User: The target is an integrase DNA-binding domain-containing protein: MTTLDLDFTQKAVSKMILSKTKPNFYNDTKEKGLYLIVNNSKTFYLRKTVEKKGRCLAIRLGKFPYMSIAEARNKAAELKRQIARSINPLEKQGNLKVTTRGRSWWRKFIGLE

The starting design is a 63-residue minibinder: SFFNEPNFDGLTPEQAGYFLVETAKEEEIDELERFYEFVSKWNGKIARRIRRATEKRLKELKQ

Folding the sequences together gives this model.
């Protein structure tokens, strides 16, 4: 499923259909790198490329509607400023673990087949 | 590696993998190609699904 780009308005996000099987991914046109992952809930994430070699960070921000769209945009902007100053917010917030290699954790779930 | 270790509320590792792959950016093509080579060494259903998703995303980014 490819990502659908849209302006995150209250109306648009409220109408998004929950999915129990495959999550849907939405990208905010107003705040670069802000995503909504929609499965059993609607969760805001910041996705940001952070190194010249093309590594990324994915940082959980909070769940709609308890975190508002405005709050999510503000948090995403704040985190992007921290990343620009070469501050790794994942080490301070604990939302995502810093990985040394993708092979070790990818082996856990790929090997389950 | 291409990705941080997934730590997503309510997502399985496979679903988190789909998110990271399907939202990959042009700046990440080289890392995504390395990931494609890595996952291609495995033969299970999960590996084939992730490989297919990665291939599709690489095609989208290169066009």
């Amino acid at each position: 499923m490819t990502t659908l780009d849209l302006d995150f308005t209250q109306k648009a996000v409220s109408k998004m259909i929950l999915s129990k099987t495959k999550p849907n991914f939405y990208n905010d046109t107003k705040e670069k790198g802000l995503y909504l992952i929609v499965n059993n809930s609607k969760t805001f994430y910041l996705r940001k490329t952070v190194e010249k070699k093309g590594r990324c960070l994915a940082i959980r921000l909070g769940k709609f509607p308890y975190m508002s769209i405005a709050e999510a945009r503000n948090k995403a902007a704040e985190l992007k400023r921290q990343i620009a100053r070469s501050i790794n917010p994942l080490e301070k917030q604990g939302n995502l673990k810093v990985t040394t290699r993708g092979r070790s954790w990818w082996r856990k779930f790929i090997g389950l087949e | 590696s291409f990705f941080n270790e997934p730590n997503f509320d309510g997502l399985t590792p496979e679903q988190a993998g789909y998110f990271l792959v399907e939202t990959a950016k042009e700046e990440e093509i080289d890392e995504l190609e390395r990931f494609y080579e890595f996952v291609s060494k495995w033969n299970g259903k999960i590996a084939r699904r992730i490989r297919r998703a990665t291939e599709k995303r690489l095609k989208e980014l290169k066009q």

Where do they meet?

Expert: The binder's opening loop and first helix lie against target strands carrying Tyr35, Ile37, Tyr45, Arg47 and Arg60. Its second and third helices cover a helical target patch of Trp106, Phe109 and Ile110. All structures and binding effects here, however plausible, are computed rather than measured.

User: What does the first trial, binder swap Glu14Asp, do?

Expert: It ranks about the same, so the start remains the running best. Either acid at this first-helix position only grazes target Phe109.

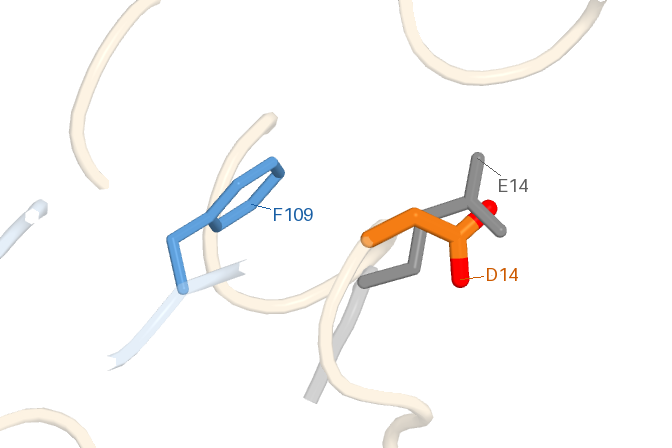
Glu14Asp beside target Phe109, with the old side chain gray, the new one orange and target residues blue. The close-ups each come from a single predicted structure, whose polar contacts are dashed; the text goes by what most predictions agree on, which may be fewer bonds.

User: And Phe38Tyr?

Expert: Predicted affinity is essentially unchanged, and the swap is dropped. This second-helix ring loses its packing against target Trp106 and Ile110 as the binder shifts; the contacts don't explain why that is tolerated.

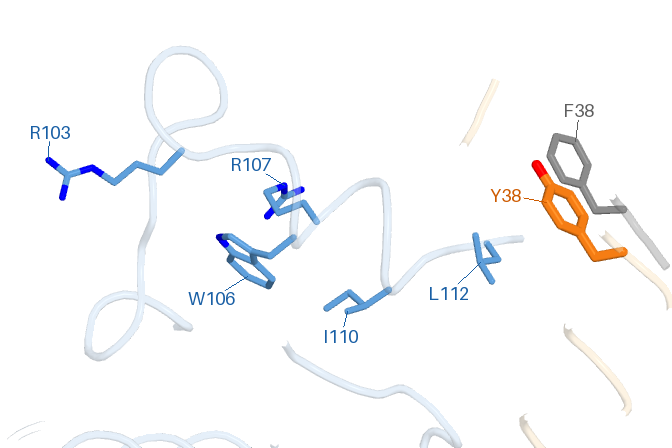
Phe38Tyr with target Trp106, Arg107 and Ile110.

User: What about Leu20Glu?

Expert: It ranks far worse. In the first helix, the leucine's backbone hydrogen-bonds to target Arg47, while the variant has no reliable placement. A charge may be costly in this sheltered spot.

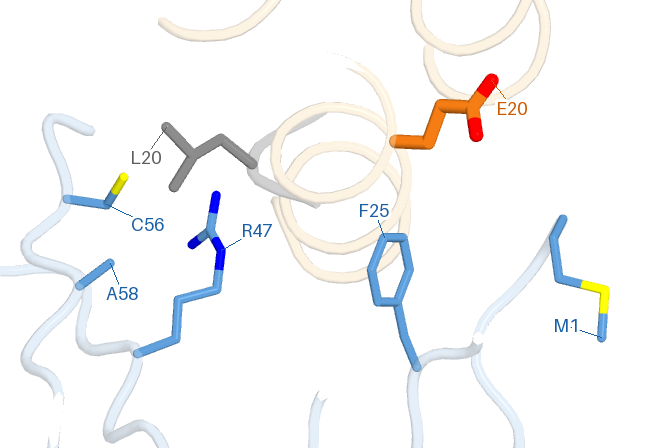
Leu20Glu overlaid on the earlier pose, near target Phe25, Arg47 and Cys56.

User: How does Glu5Arg fare?

Expert: It ranks about level and is not kept. The loop glutamate only brushes target Trp105 and Lys108, and arginine finds no lasting partner in a shifted pose.

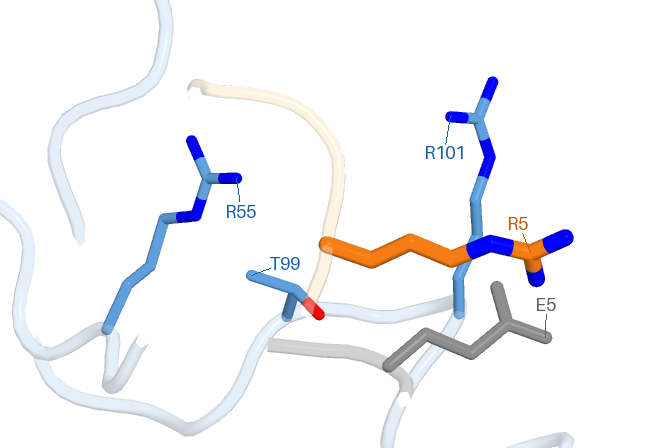
Glu5Arg near target Arg55, Thr99 and Arg101, with the old binder overlaid on the new pose.

User: Asn4Ser?

Expert: The ranking hardly moves, so asparagine stays. The pose changes, but both loop residues merely skim target Cys56 and Leu57.

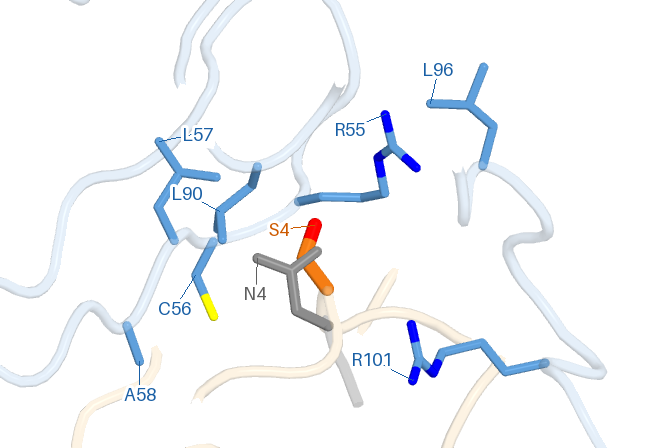
Asn4Ser with target Cys56, Leu57 and Ala58.

User: What happens with Tyr18Leu?

Expert: It is computed to be favorable and becomes the running best. Tyrosine hardly reaches target Phe25 from the first helix, whereas leucine nestles against target Met1, suggesting a better hydrophobic fit. Binder Asp9 also gains a backbone hydrogen bond to target Tyr45.

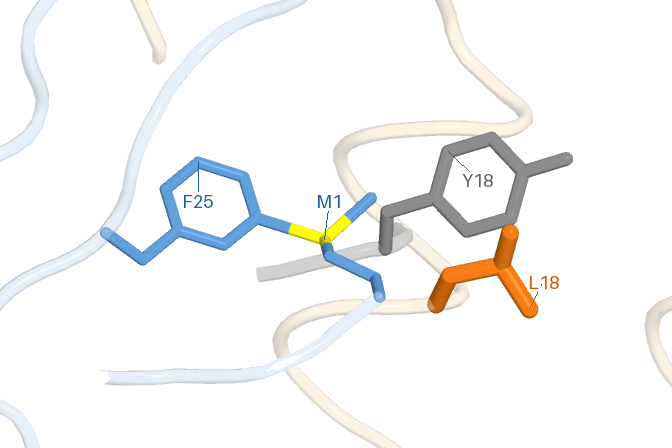
Tyr18Leu with target Met1 and Phe25.

User: And Phe2His + Pro13Trp + Thr23Glu + Ile46His?

Expert: Predicted affinity is far lower, with no dependable pose. Beforehand, binder Pro13 rests on target Phe109, and binder Thr23 lies against target Tyr35 and hydrogen-bonds to target Arg47. The other two make little contact, but no single swap can be blamed.

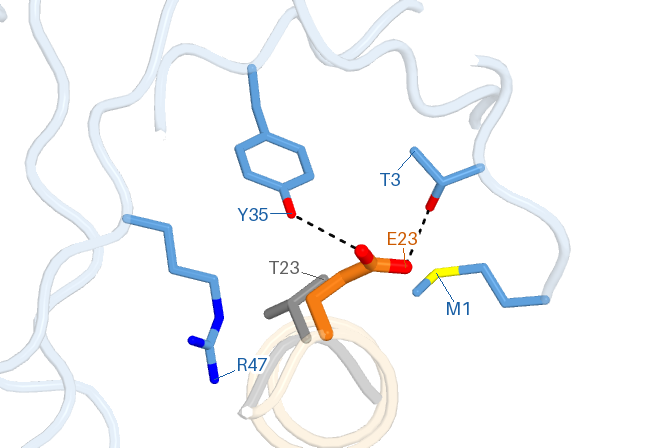
Thr23Glu with target Tyr35 and Arg47.

User: What does Glu28Asp do?

Expert: It ranks lower. This second-helix acid keeps its salt bridge to target Arg47 and hydrogen bond to target Thr49, but loses packing against target Gly54. The binder shifts, perhaps to accommodate the shorter reach.

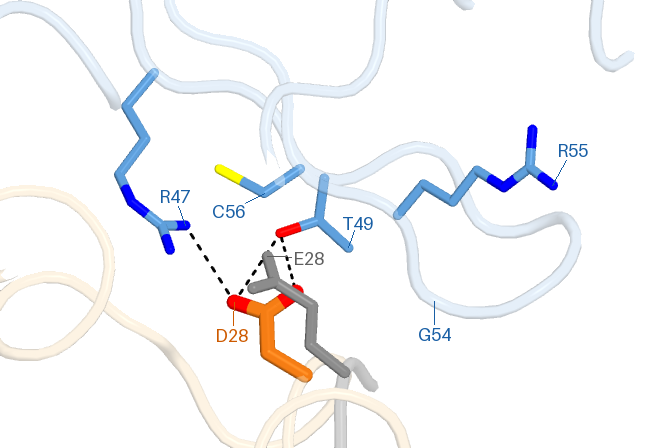
Glu28Asp with target Arg47, Thr49 and Gly54.

User: Thr23Gln?

Expert: It is computed to be strongly unfavorable, and the binder's placement becomes uncertain. Compact threonine fits against target Tyr35 and Arg47; glutamine can also hydrogen-bond, but is probably too long.

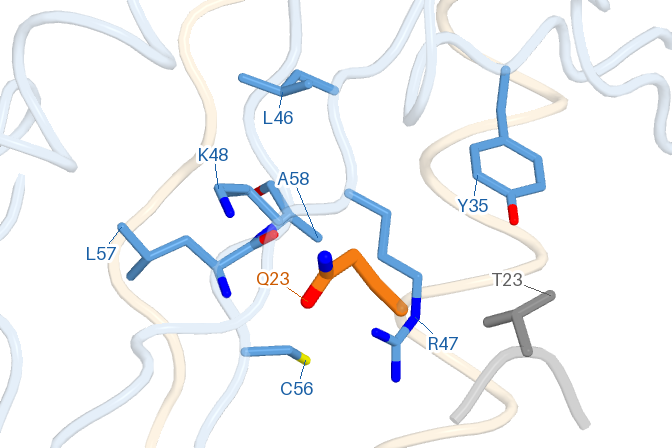
Thr23Gln overlaid on the earlier pose, near target Tyr35 and Arg47.

User: How about Ala24Asp?

Expert: It ranks far lower, without a trustworthy pose. The alanine, between the first two helices, only grazes target Arg47. A nearby positive charge may be no help if the turn lacks room for aspartate.

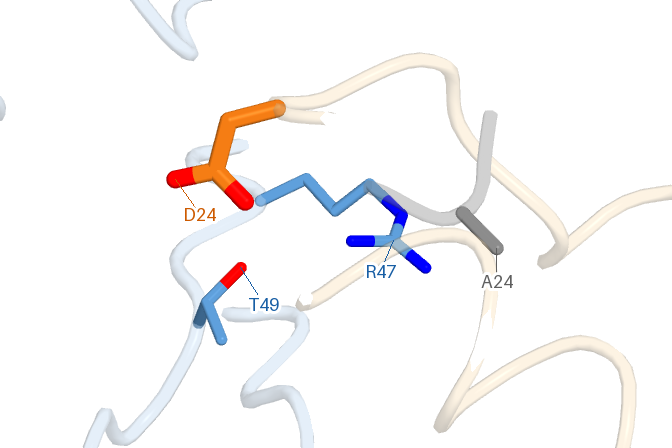
Ala24Asp overlaid on the earlier pose, near target Arg47 and Thr49.

User: And Glu31Val?

Expert: Predicted affinity is lower. Both residues meet target Gly54 from the second helix, and the binder's opening loop even gains hydrogen bonds, so contacts don't explain it. Valine's weaker preference for helices might.

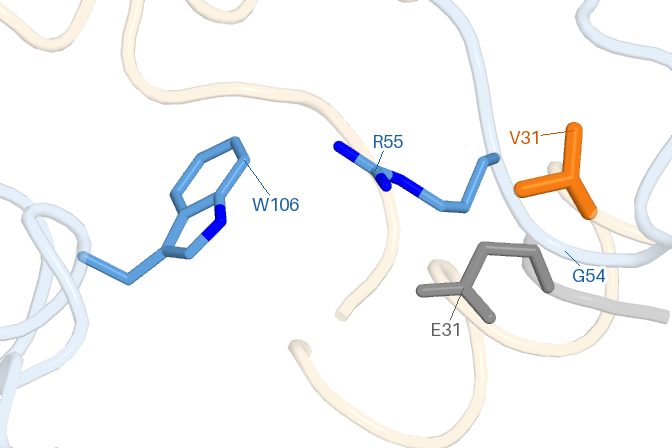
Glu31Val with target Gly54 and Arg55.

User: What about Asp9Glu?

Expert: It ranks higher and joins Leu18 in the running best. Both loop acids form salt bridges with target Arg60 and Lys63, and backbone hydrogen bonds to target Asn39 and Tyr45. Extra length may ease the charge pairing, although binder Gln15 loses its hydrogen bond to target Thr21.

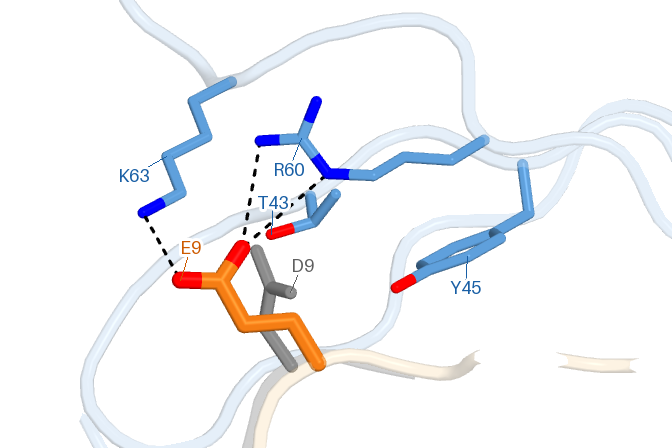
Asp9Glu with target Tyr45, Arg60 and Lys63.

User: Pro6Ala?

Expert: This trial ranks worse. Proline sits against target Trp105, whereas alanine just brushes target Ala58. The proline ring plausibly supplies both a packing surface and stiffness to the loop.

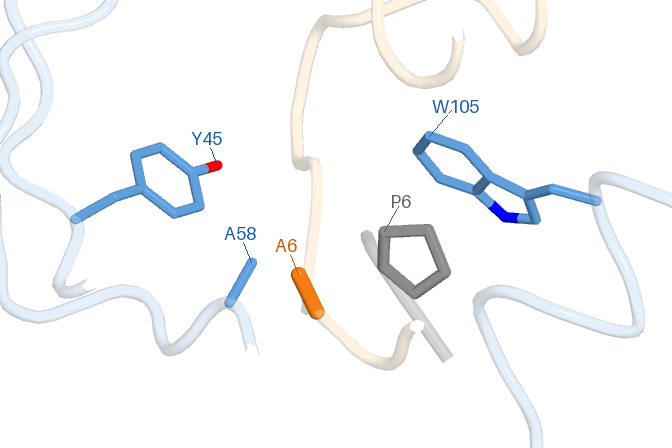
Pro6Ala with target Ala58 and Trp105.

User: How does Asn4Asp + Asn7Lys + Glu22Asp + Trp42Glu fare?

Expert: It ranks better, and all four enter the running best. Binder Glu42, in the loop after the second helix, keeps tryptophan's contact with target Ile110 and adds a salt bridge to target Arg107. Binder Asp22 holds target Met1 as before, and position 7 stays peripheral. Position 4 gives up its packing and its hydrogen bond to target Ala58, while binder Ser1, Phe2 and Phe3 gain contacts with target Cys56, Trp106 and Arg103, respectively. No swap can be credited alone.

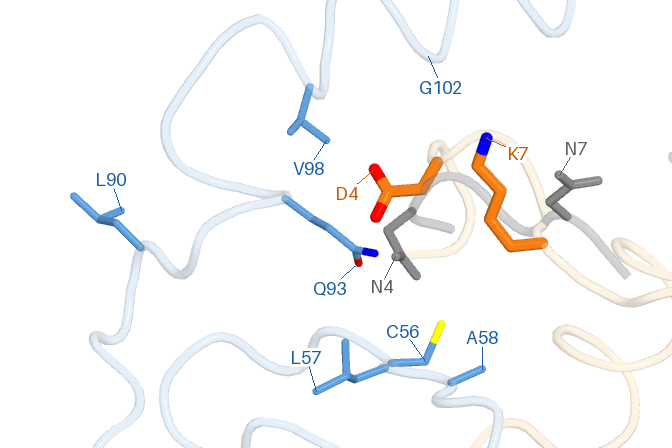
Asn4Asp + Asn7Lys with target Leu57, Ala58 and Val98.

User: And Asp22Ser?

Expert: Predicted affinity is much lower. Serine still touches target Met1 from the first helix but loses the hydrogen bond to its backbone, which both acids make, perhaps through longer reach. The binder shifts, and its first two residues lose their bonds to target Cys56 and Trp106.

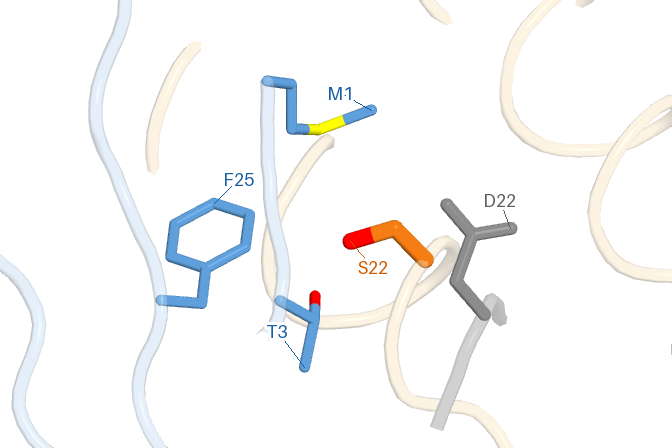
Asp22Ser with target Met1, Thr3 and Phe25.

User: What does Glu27Gln do?

Expert: It is computed to be unfavorable. Either second-helix residue only skims target Thr49 and Gly54, so local contacts explain little. The cost may come from a changed pose, which again breaks the bonds at the binder's tip.

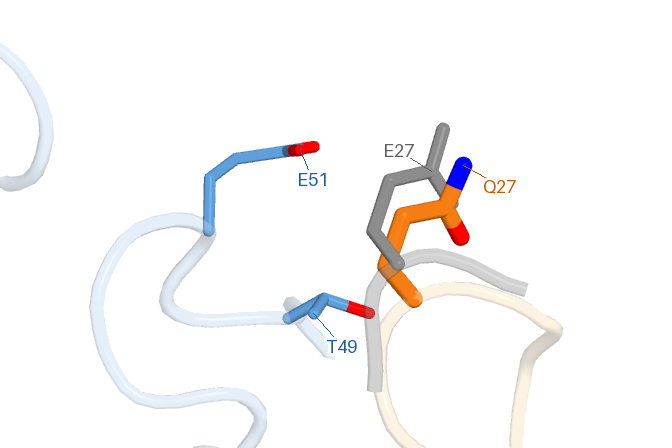
Glu27Gln with target Thr49 and Glu51.

User: Glu9Arg + Glu27Tyr + Glu31Arg + Ala47Met?

Expert: The set ranks far worse and cannot be placed reliably. Arginine at position 9 would face target Arg60 and Lys63, and methionine might crowd the third helix's close backbone contact with target Ile110. Neither explanation is tested alone.

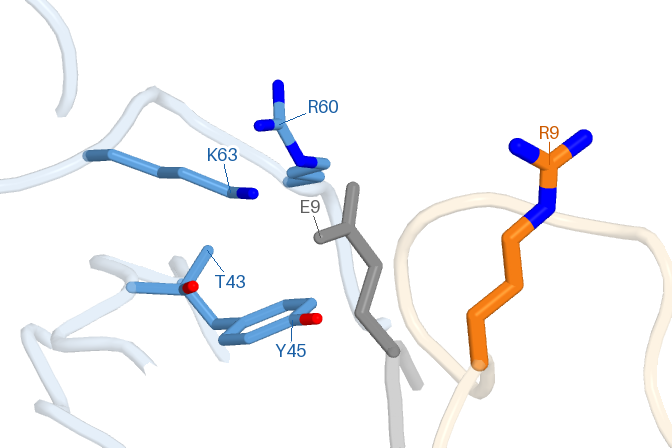
Glu9Arg overlaid on the earlier pose, near target Arg60 and Lys63.

User: What about Glu28Asp on the current running best?

Expert: Here it ranks far lower. The polar links to target Arg47 and Thr49 survive, but packing against target Thr49, Gly54 and Cys56 disappears as the binder moves. Both trials suggest that charge cannot replace length here.

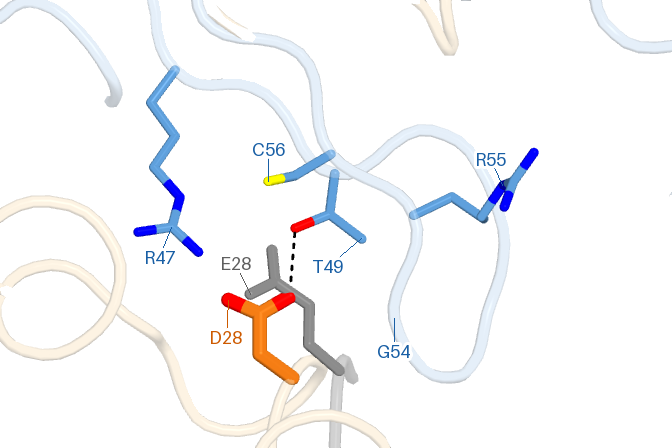
Glu28Asp with target Arg47, Thr49, Gly54 and Cys56.

User: And Phe3Asp?

Expert: It is computed to be highly unfavorable. The loop phenylalanine lies against target Arg103, whereas aspartate meets target Gly102 in an altered pose, and the tip's bonds to target Cys56 and Trp106 are lost. The ring probably helps seat that tip.

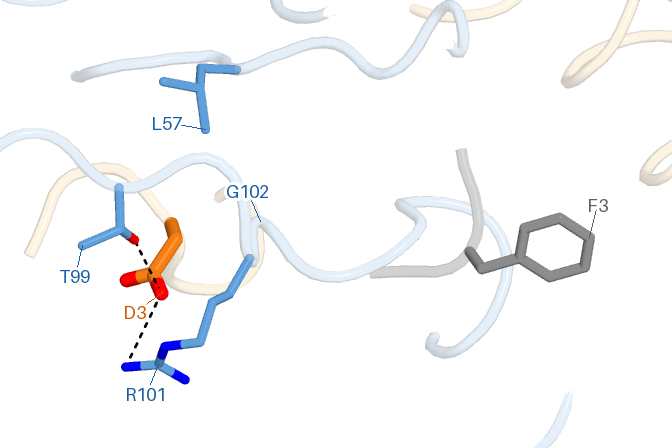
Phe3Asp near target Arg101 and Gly102, with the old binder overlaid on the new pose.

User: Which design is best overall?

Expert: The one carrying Asn4Asp + Asn7Lys + Asp9Glu + Tyr18Leu + Glu22Asp + Trp42Glu, which ranks far better than the start and has a confidently predicted interface: SFFDEPKFEGLTPEQAGLFLVDTAKEEEIDELERFYEFVSKENGKIARRIRRATEKRLKELKQ

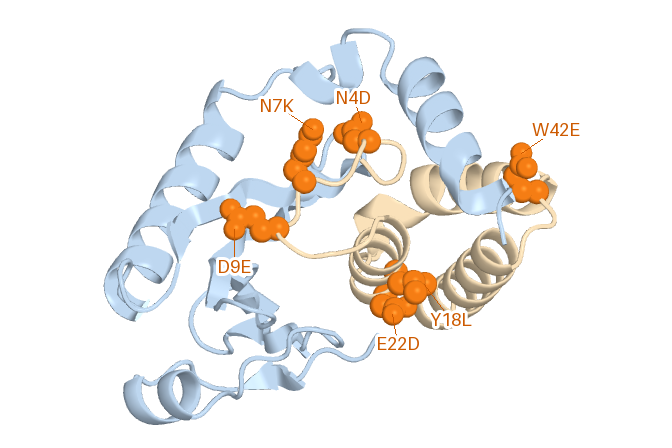
The whole complex, with the target pale blue, the binder pale orange and the changed side chains as orange spheres.

User: What does this target want from a binder?

Expert: The predictions favor acids with enough reach: binder Glu9 for target Arg60 and Lys63, and binder Glu28 for target Arg47 and Thr49. Beside target Met1, they favor leucine at position 18 and an acid at 22. Near target Arg47, they prefer uncharged binder Leu20 and compact Thr23 and Ala24.

Binder Phe8, Leu11 and Phe19 supply the modelled hydrophobic packing on the strands, while binder Phe3, Pro6, Phe35, Phe38 and Ala47 cover the target helix. Binder Glu42 pairs with target Arg107, though its separate value is unknown.

The predictions argue against adding acids at 3, 20 or 24, lengthening 23, shortening 28, removing the proline at 6, or trading the acids at 22, 27 and 31 for the neutral residues tried.